# Side-chain swaps in a minibinder against a DUF86 protein

The target was a DUF86 domain-containing protein from Chloroflexota.

Target sequence: MPGRDWRFRLDHIVEAIDYILGYTQGLTFEQFCQNSMAVHATIHNFEIVGEAARNVPQALKDQHPEVPWQDMIDMRNVVAHHYFGIELTIIWRTIQNNLPPLAIQIRDILDSHDDV

Starting minibinder: MKKFRELSESEQQMLIAAAVATASAEAESFDDLVRRMVEFIREEYGIDVSFEELKRKIEELMQ

All structures and changes in binding described here were predicted by a computational model, and none was measured.

## Design 1: Thr22 to Val

Swapping Thr22 to Val in the binder's first helix gave a design that scored below the starting sequence, which remained the incumbent. The threonine had only grazed the target's Asp74 and Asn77, and the variant could not be placed reliably. Valine has a methyl where threonine has a hydroxyl, which may suit these polar neighbours less well.

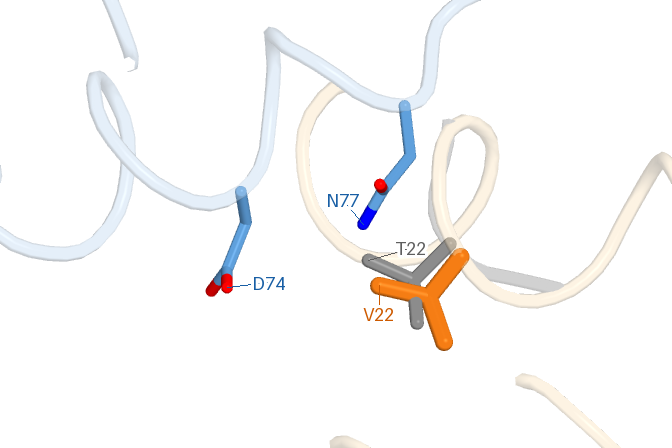
Thr22 to Val, overlaid on the earlier pose near target Asp74 and Asn77, with the old side chain gray, the new one orange and target residues blue. Dashes in these pictures mark polar contacts in a single prediction; the text counts only contacts that most of the models share.

## Design 2: Ser24 to Lys

With the binder's Ser24 changed to Lys, the design scored below the incumbent. This first-helix serine had rested against the target's Glu87. A lysine might have paired with that acid, but no dependable binding mode emerged, perhaps because the long side chain lacked room.

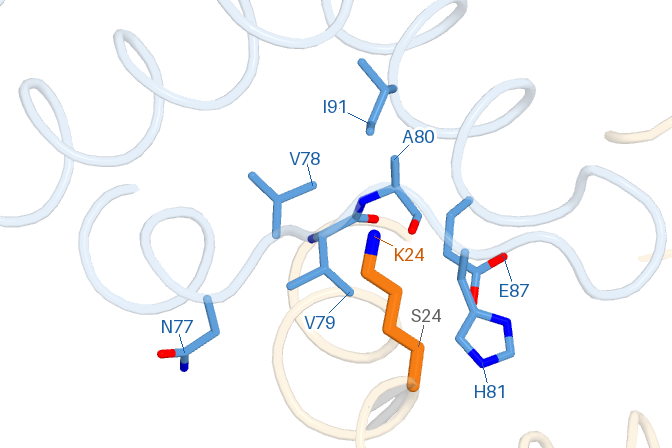
Ser24 to Lys, overlaid on the earlier pose among target residues including Val78, His81 and Glu87.

## Design 3: Ala18 to Leu and Glu60 to Gln

Two binder swaps, Ala18 to Leu and Glu60 to Gln, together scored below the incumbent. Ala18 in the first helix had sat against the target's Asp71, while Glu60 in the third had just reached the target's Arg93. The new complex was uncertain. Leucine may have crowded the aspartate, or glutamine may have given up a weak attraction to the arginine; the two effects could not be separated.

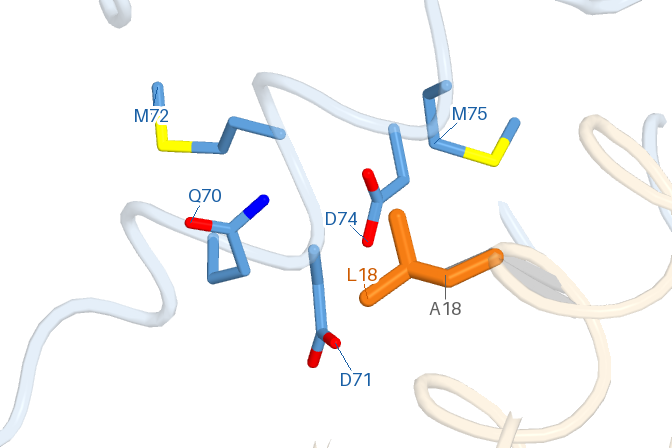
Ala18 to Leu, overlaid on the earlier pose beside target Asp71, Asp74 and Met75.

## Design 4: Leu61 to Ser

The swap of Leu61 to Ser in the binder's third helix also scored below the incumbent. Leucine had lain against the target's Ile90 and Arg93, with its backbone hydrogen-bonded to that arginine. The model found no convincing position for the variant. Serine retains the backbone atoms, so the likelier loss was the nonpolar bulk that covered Ile90.

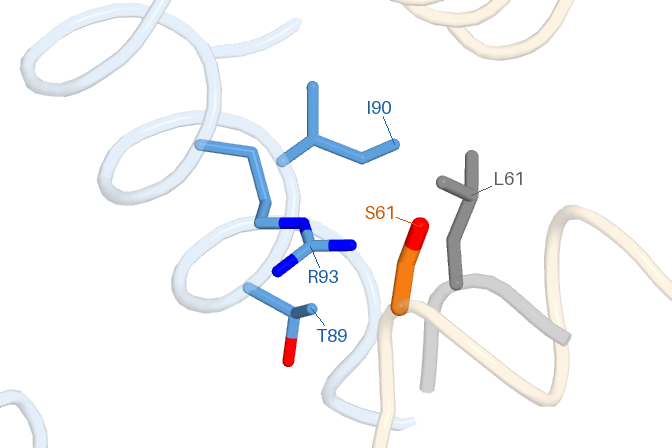
Leu61 to Ser, with target Thr89, Ile90 and Arg93.

## Design 5: Met14 to Phe

Changing Met14 to Phe in the binder's first helix produced a design that scored far above the incumbent and replaced it. Methionine had touched the target's Pro68, Asp71 and Asn98. Phenylalanine kept those neighbours and also reached the target's Met75, Thr94 and Leu102, suggesting that its broad, rigid ring filled a partly hydrophobic pocket more completely.

Elsewhere, binder Phe40 came against target Asp74, and binder Tyr45 gained a hydrogen bond to the backbone of target Gln70. Binder Ser24 no longer packed against target Glu87.

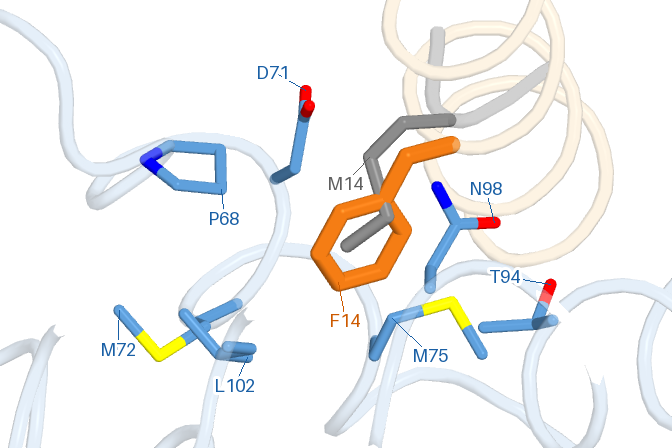
Met14 to Phe, surrounded by target Pro68, Asp71, Met72, Met75, Thr94, Asn98 and Leu102.

## Design 6: Met62 to Arg

A design with Met62 swapped to Arg, in the binder's third helix, scored above the incumbent and took its place, carrying Phe14 forward. Methionine had contacted the target's Ile86 and Thr89, whereas arginine kept only Ile86, presumably through its hydrocarbon stem.

The binder's Ala27 and Leu33 now met the target's Phe84, while hydrogen bonds were lost from binder Ser24 to target Glu87 and from the backbone of binder Ser29 to target Tyr83. Arginine's own contacts did not explain the gain, which may have come from this resettling around Phe84.

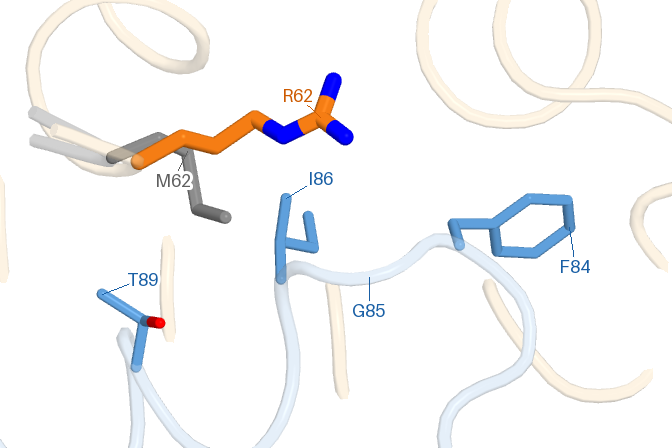
Met62 to Arg, with target Phe84, Gly85, Ile86 and Thr89.

## Design 7: Ile58 to Leu and Leu61 to His

Swapping both Ile58 to Leu and Leu61 to His in the binder's third helix left the design scoring far below the incumbent. Ile58 had brushed the target's Ile86, and Leu61 had covered the target's Ile90 and Arg93. No trustworthy complex was predicted. A polar histidine probably suited Ile90 poorly, in line with the serine result, although the altered branching at position 58 could also have mattered.

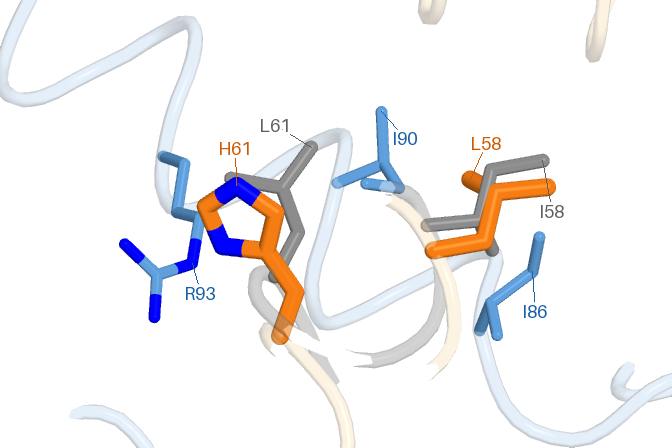
Leu61 to His and Ile58 to Leu, overlaid on the earlier pose with target Ile86, Ile90 and Arg93.

## Design 8: Ala18 to Lys

On its own, the binder swap Ala18 to Lys scored far below the incumbent. Alanine had fitted against the target's Asp71, and with lysine the binder's placement became uncertain. Opposite charges might have been expected to help, so the result suggested that space mattered more than charge where this part of the first helix met the target.

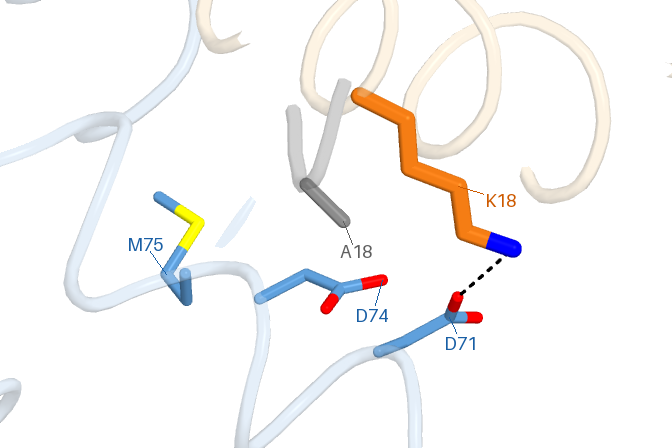
Ala18 to Lys, beside target Asp71, Asp74 and Met75.

## Design 9: Ile16 to Leu and Ala18 to His

The pair Ile16 to Leu and Ala18 to His, both in the binder's first helix, scored far below the incumbent. Ile16 had made only marginal contact with the target's Ile90, while Ala18 had lain against the target's Asp71. The variant had no reliable pose. Crowding by histidine would fit the earlier results at position 18, but the leucine was not tested separately.

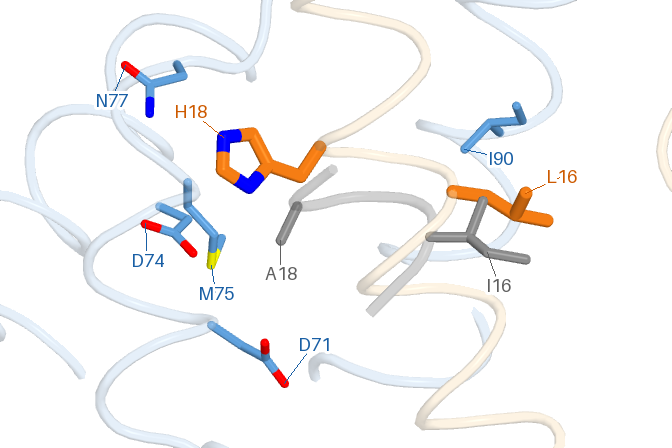
Ala18 to His and Ile16 to Leu, with target residues including Asp71, Asp74 and Ile90.

## Design 10: Phe14 to Met and Ser24 to Ala

Returning the binder's Phe14 to Met while swapping Ser24 to Ala gave a score far below the incumbent's. In the incumbent, the ring touched the target's Pro68, Asp71, Met72, Met75, Thr94, Asn98 and Leu102, and Ser24 leaned on the target's Phe84. The model could not dock the variant with confidence. Losing the ring probably did much of the damage, given Design 5, though the alanine's share was unknown.

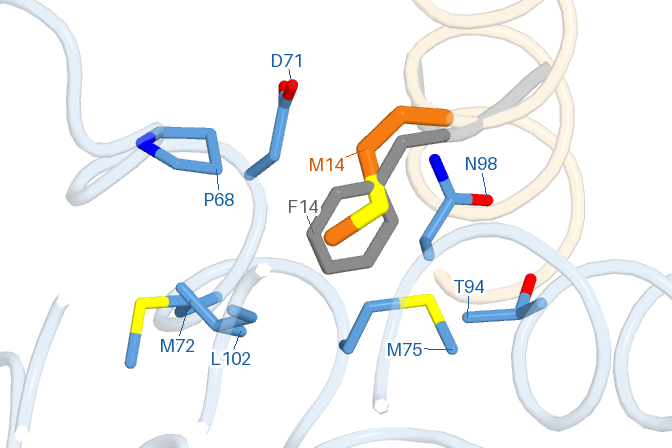
Phe14 to Met, with target residues including Pro68, Met75 and Leu102.

## Design 11: Gln63 to Ile

At the binder's C-terminus, Gln63 to Ile scored far below the incumbent. Both side chains only skimmed the target's Arg93, but neighbouring binder residue Arg62 lost its contact with target Ile86. A branched, nonpolar residue may have unsettled the end of the chain, although so small a change in contacts hardly explained so large a drop.

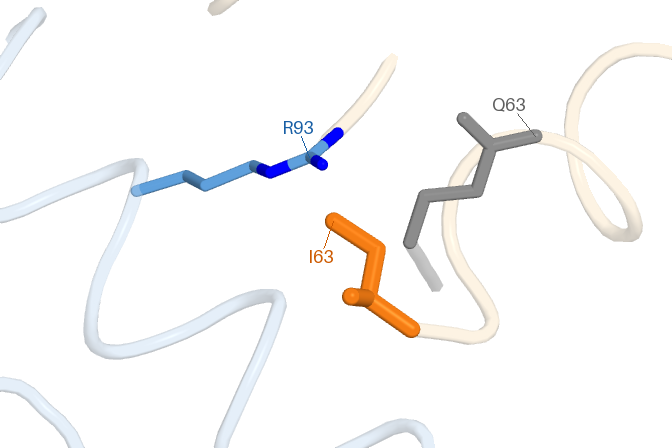
Gln63 to Ile, near target Arg93.

## Design 12: Phe14 to Met and Ala21 to Ile

Combining Phe14 to Met with Ala21 to Ile in the binder yielded another design that scored far below the incumbent. Phe14 had occupied the pocket by the target's Pro68 and Leu102, and Ala21, two helical turns along, had nestled against the target's Met75, Asn77 and Val78. The resulting pose was doubtful. Isoleucine may have been too bulky, but removal of the ring could have accounted for the loss by itself.

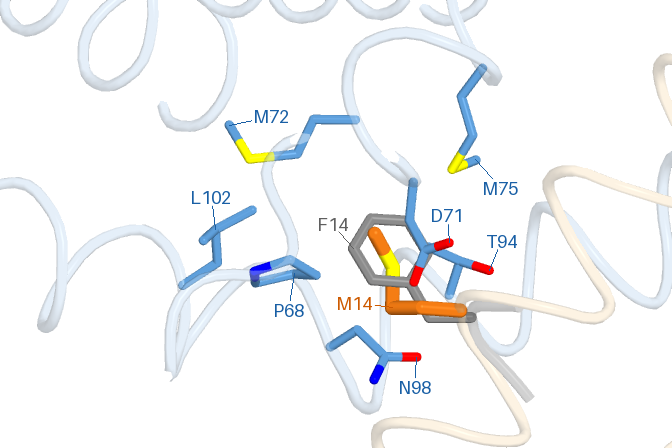
Phe14 to Met, with target residues including Asp71, Met72, Thr94 and Asn98.

## Design 13: Ala27 to Thr

Swapping Ala27 to Thr, in the loop after the binder's first helix, scored below the incumbent. Alanine had sat snugly on the target's Phe84, whereas threonine made only glancing contact with it and with target Tyr83. Binder Val20 gained contact with target Glu87, and binder Arg62 hydrogen-bonded to the Phe84 backbone, but these did not compensate. A plain methyl group seemed the better match for the aromatic ring.

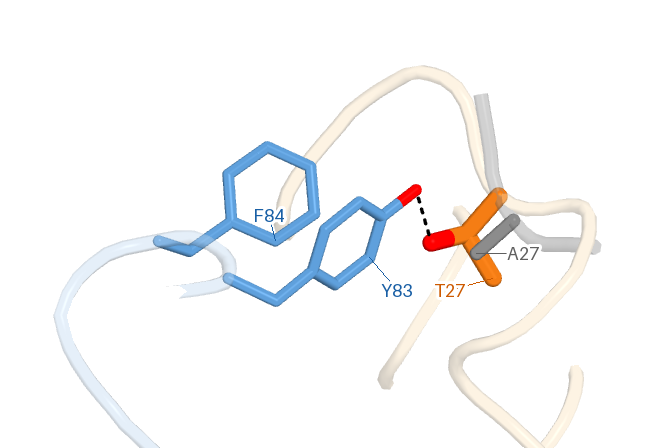
Ala27 to Thr, beside target Tyr83 and Phe84.

## Design 14: Ala17 to Met and Ala18 to Asn

When the binder's Ala17 became Met and Ala18 became Asn, the design scored far below the incumbent. These adjacent alanines had touched the target's Met75 and Asp71, respectively, and the variant found no well-defined seat. Either larger side chain could have held the first helix away from the target.

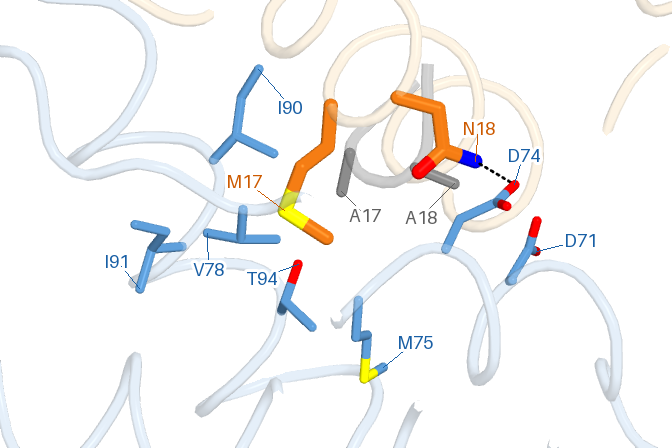
Ala17 to Met and Ala18 to Asn, with target residues including Asp71, Met75 and Thr94.

## Design 15: Val20 to Pro

The binder swap Val20 to Pro scored far below the incumbent. Valine had rested on the target's Ile86, and the proline variant gave no credible complex. Proline lacks the amide hydrogen needed for helical hydrogen bonding, so it probably distorted the helix that carried much of the interface.

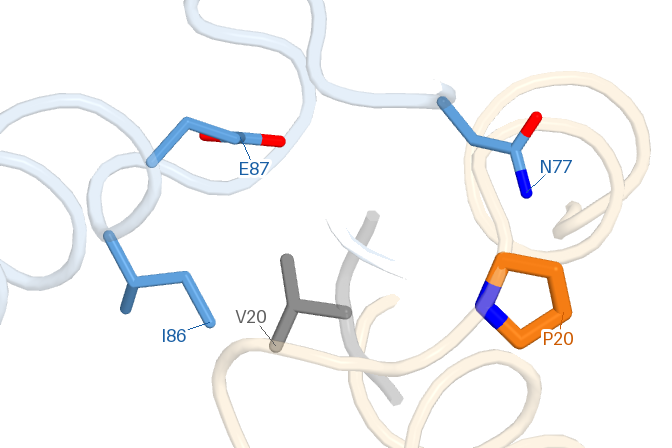
Val20 to Pro, overlaid on the earlier pose with target Asn77, Ile86 and Glu87.

## Design 16: Phe30 to Tyr and Tyr45 to Arg

Two swaps in the binder's second helix, Phe30 to Tyr and Tyr45 to Arg, scored above the incumbent, and both were carried forward with Phe14 and Arg62. Tyr45 had hydrogen-bonded to the target's Asp71 and Asp74. Arginine formed salt bridges with both, kept the packing against target Gln70 and Asp71, and retained the hydrogen bond to the Gln70 backbone, though not to that of Asp71. At position 30, the ring's contact moved from target Phe84 to Ile86.

Binder Ile16 and Leu33 gained packing with target Ile90 and Ile86, respectively, while binder Phe40 lost target Asp74 and binder Leu61 stopped packing against target Arg93. Matching a positive charge to the acidic pair was a plausible source of the gain, but neither swap was tested alone.

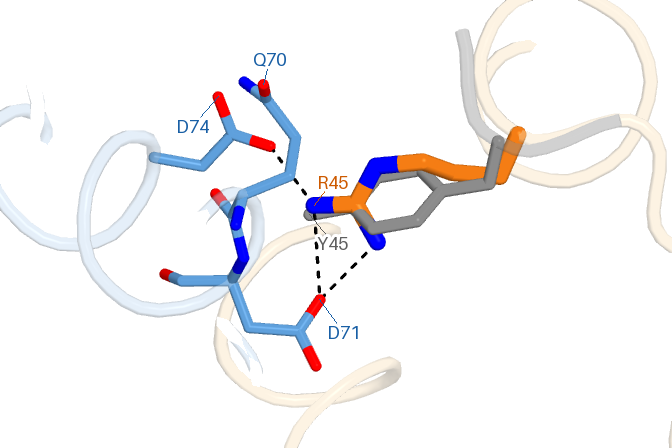
Tyr45 to Arg, with target Gln70, Asp71 and Asp74.

## Design 17: Phe14 to His

Against the new incumbent, the binder swap Phe14 to His scored far below. Histidine still touched the target's Pro68, Asp71 and Asn98 but lost Met72, Met75, Thr94 and Leu102, leaving the same neighbours that methionine had started with. Aromatic character alone seemed insufficient, since this smaller, more polar ring left much of the pocket unused.

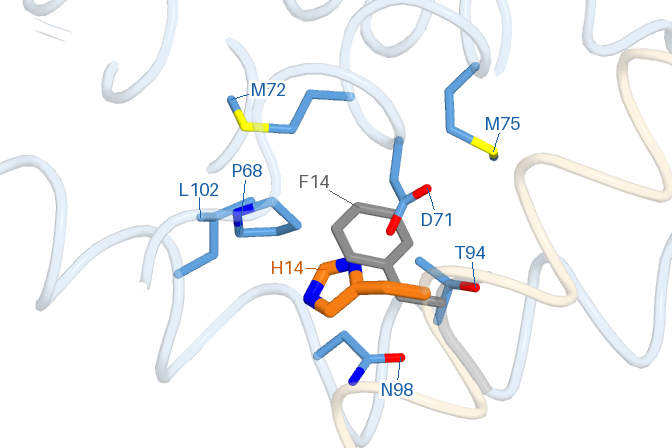
Phe14 to His, among target residues including Pro68, Asp71, Met75 and Asn98.

## Design 18: Phe14 to Arg

Swapping the binder's Phe14 to Arg likewise scored far below the incumbent. Arginine made a salt bridge with the target's Asp71 and touched Pro68 and Asn98, but gave up the rest of the pocket. Binder Ser10 also lost its hydrogen bonds to target Asn98, and binder Ala17 left target Met75, although binder Ala18 gained target Asp74. The ion pair apparently could not replace the ring's nonpolar packing.

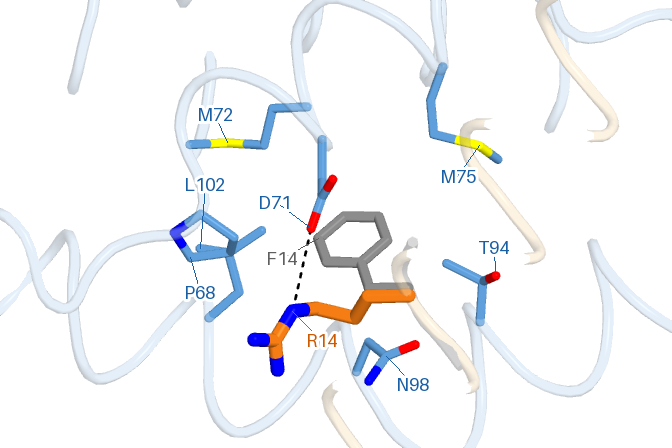
Phe14 to Arg, among target residues including Pro68, Asp71, Asn98 and Leu102.

## Design 19: Gln63 to Lys

With Gln63 swapped to Lys, the binder scored about level with the incumbent, which was retained. Lysine, like glutamine, made only slight contact with the target's Arg93. Set beside the isoleucine result, this suggested that the terminus tolerated a long, flexible, polar side chain without gaining much from it.

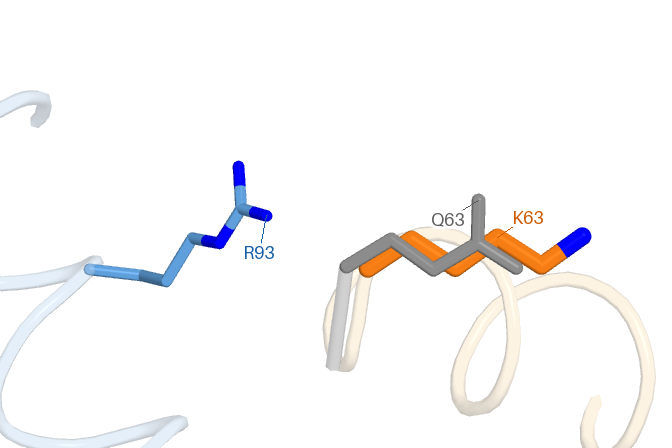
Gln63 to Lys, near target Arg93.

## The resulting binder

Design 16 was the best overall. It carried Met14 to Phe, Phe30 to Tyr, Tyr45 to Arg and Met62 to Arg, scored far above the starting design, and had a confidently predicted interface.

Final sequence: MKKFRELSESEQQFLIAAAVATASAEAESYDDLVRRMVEFIREERGIDVSFEELKRKIEELRQ

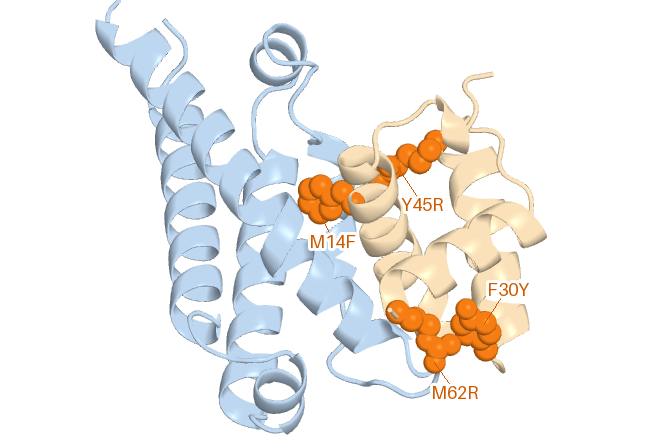
The final complex, with the target pale blue, the binder pale orange and the side chains that differ from the start shown as orange spheres.

## What the predictions favored

Above all, the predictions favored a large, nonpolar ring at binder position 14, in the pocket lined by the target's Pro68, Met72, Met75 and Leu102. Phenylalanine outscored methionine, histidine and arginine there. Along the same helix, the binder kept small alanines at 17, 18 and 21, with the clearest evidence at 18, and its Ser10 and Gln13 supplied hydrogen bonds around target Asn98.

The target's Phe84, Ile86 and Ile90 were best met by nonpolar surfaces, including binder Ala27, the ring of Tyr30, Leu33, Ile58 and Leu61. Arginine was preferred to methionine at binder position 62. The target's Asp71 and Asp74 paired with binder Arg45, a swap favored in combination with Tyr30.

The predictions argued against placing a positive charge at binder positions 14, 18 or 24 merely because an acid lay nearby. They also disfavored proline within the first helix, valine at 22, threonine at 27, polar replacements for Leu61 and isoleucine at the C-terminus.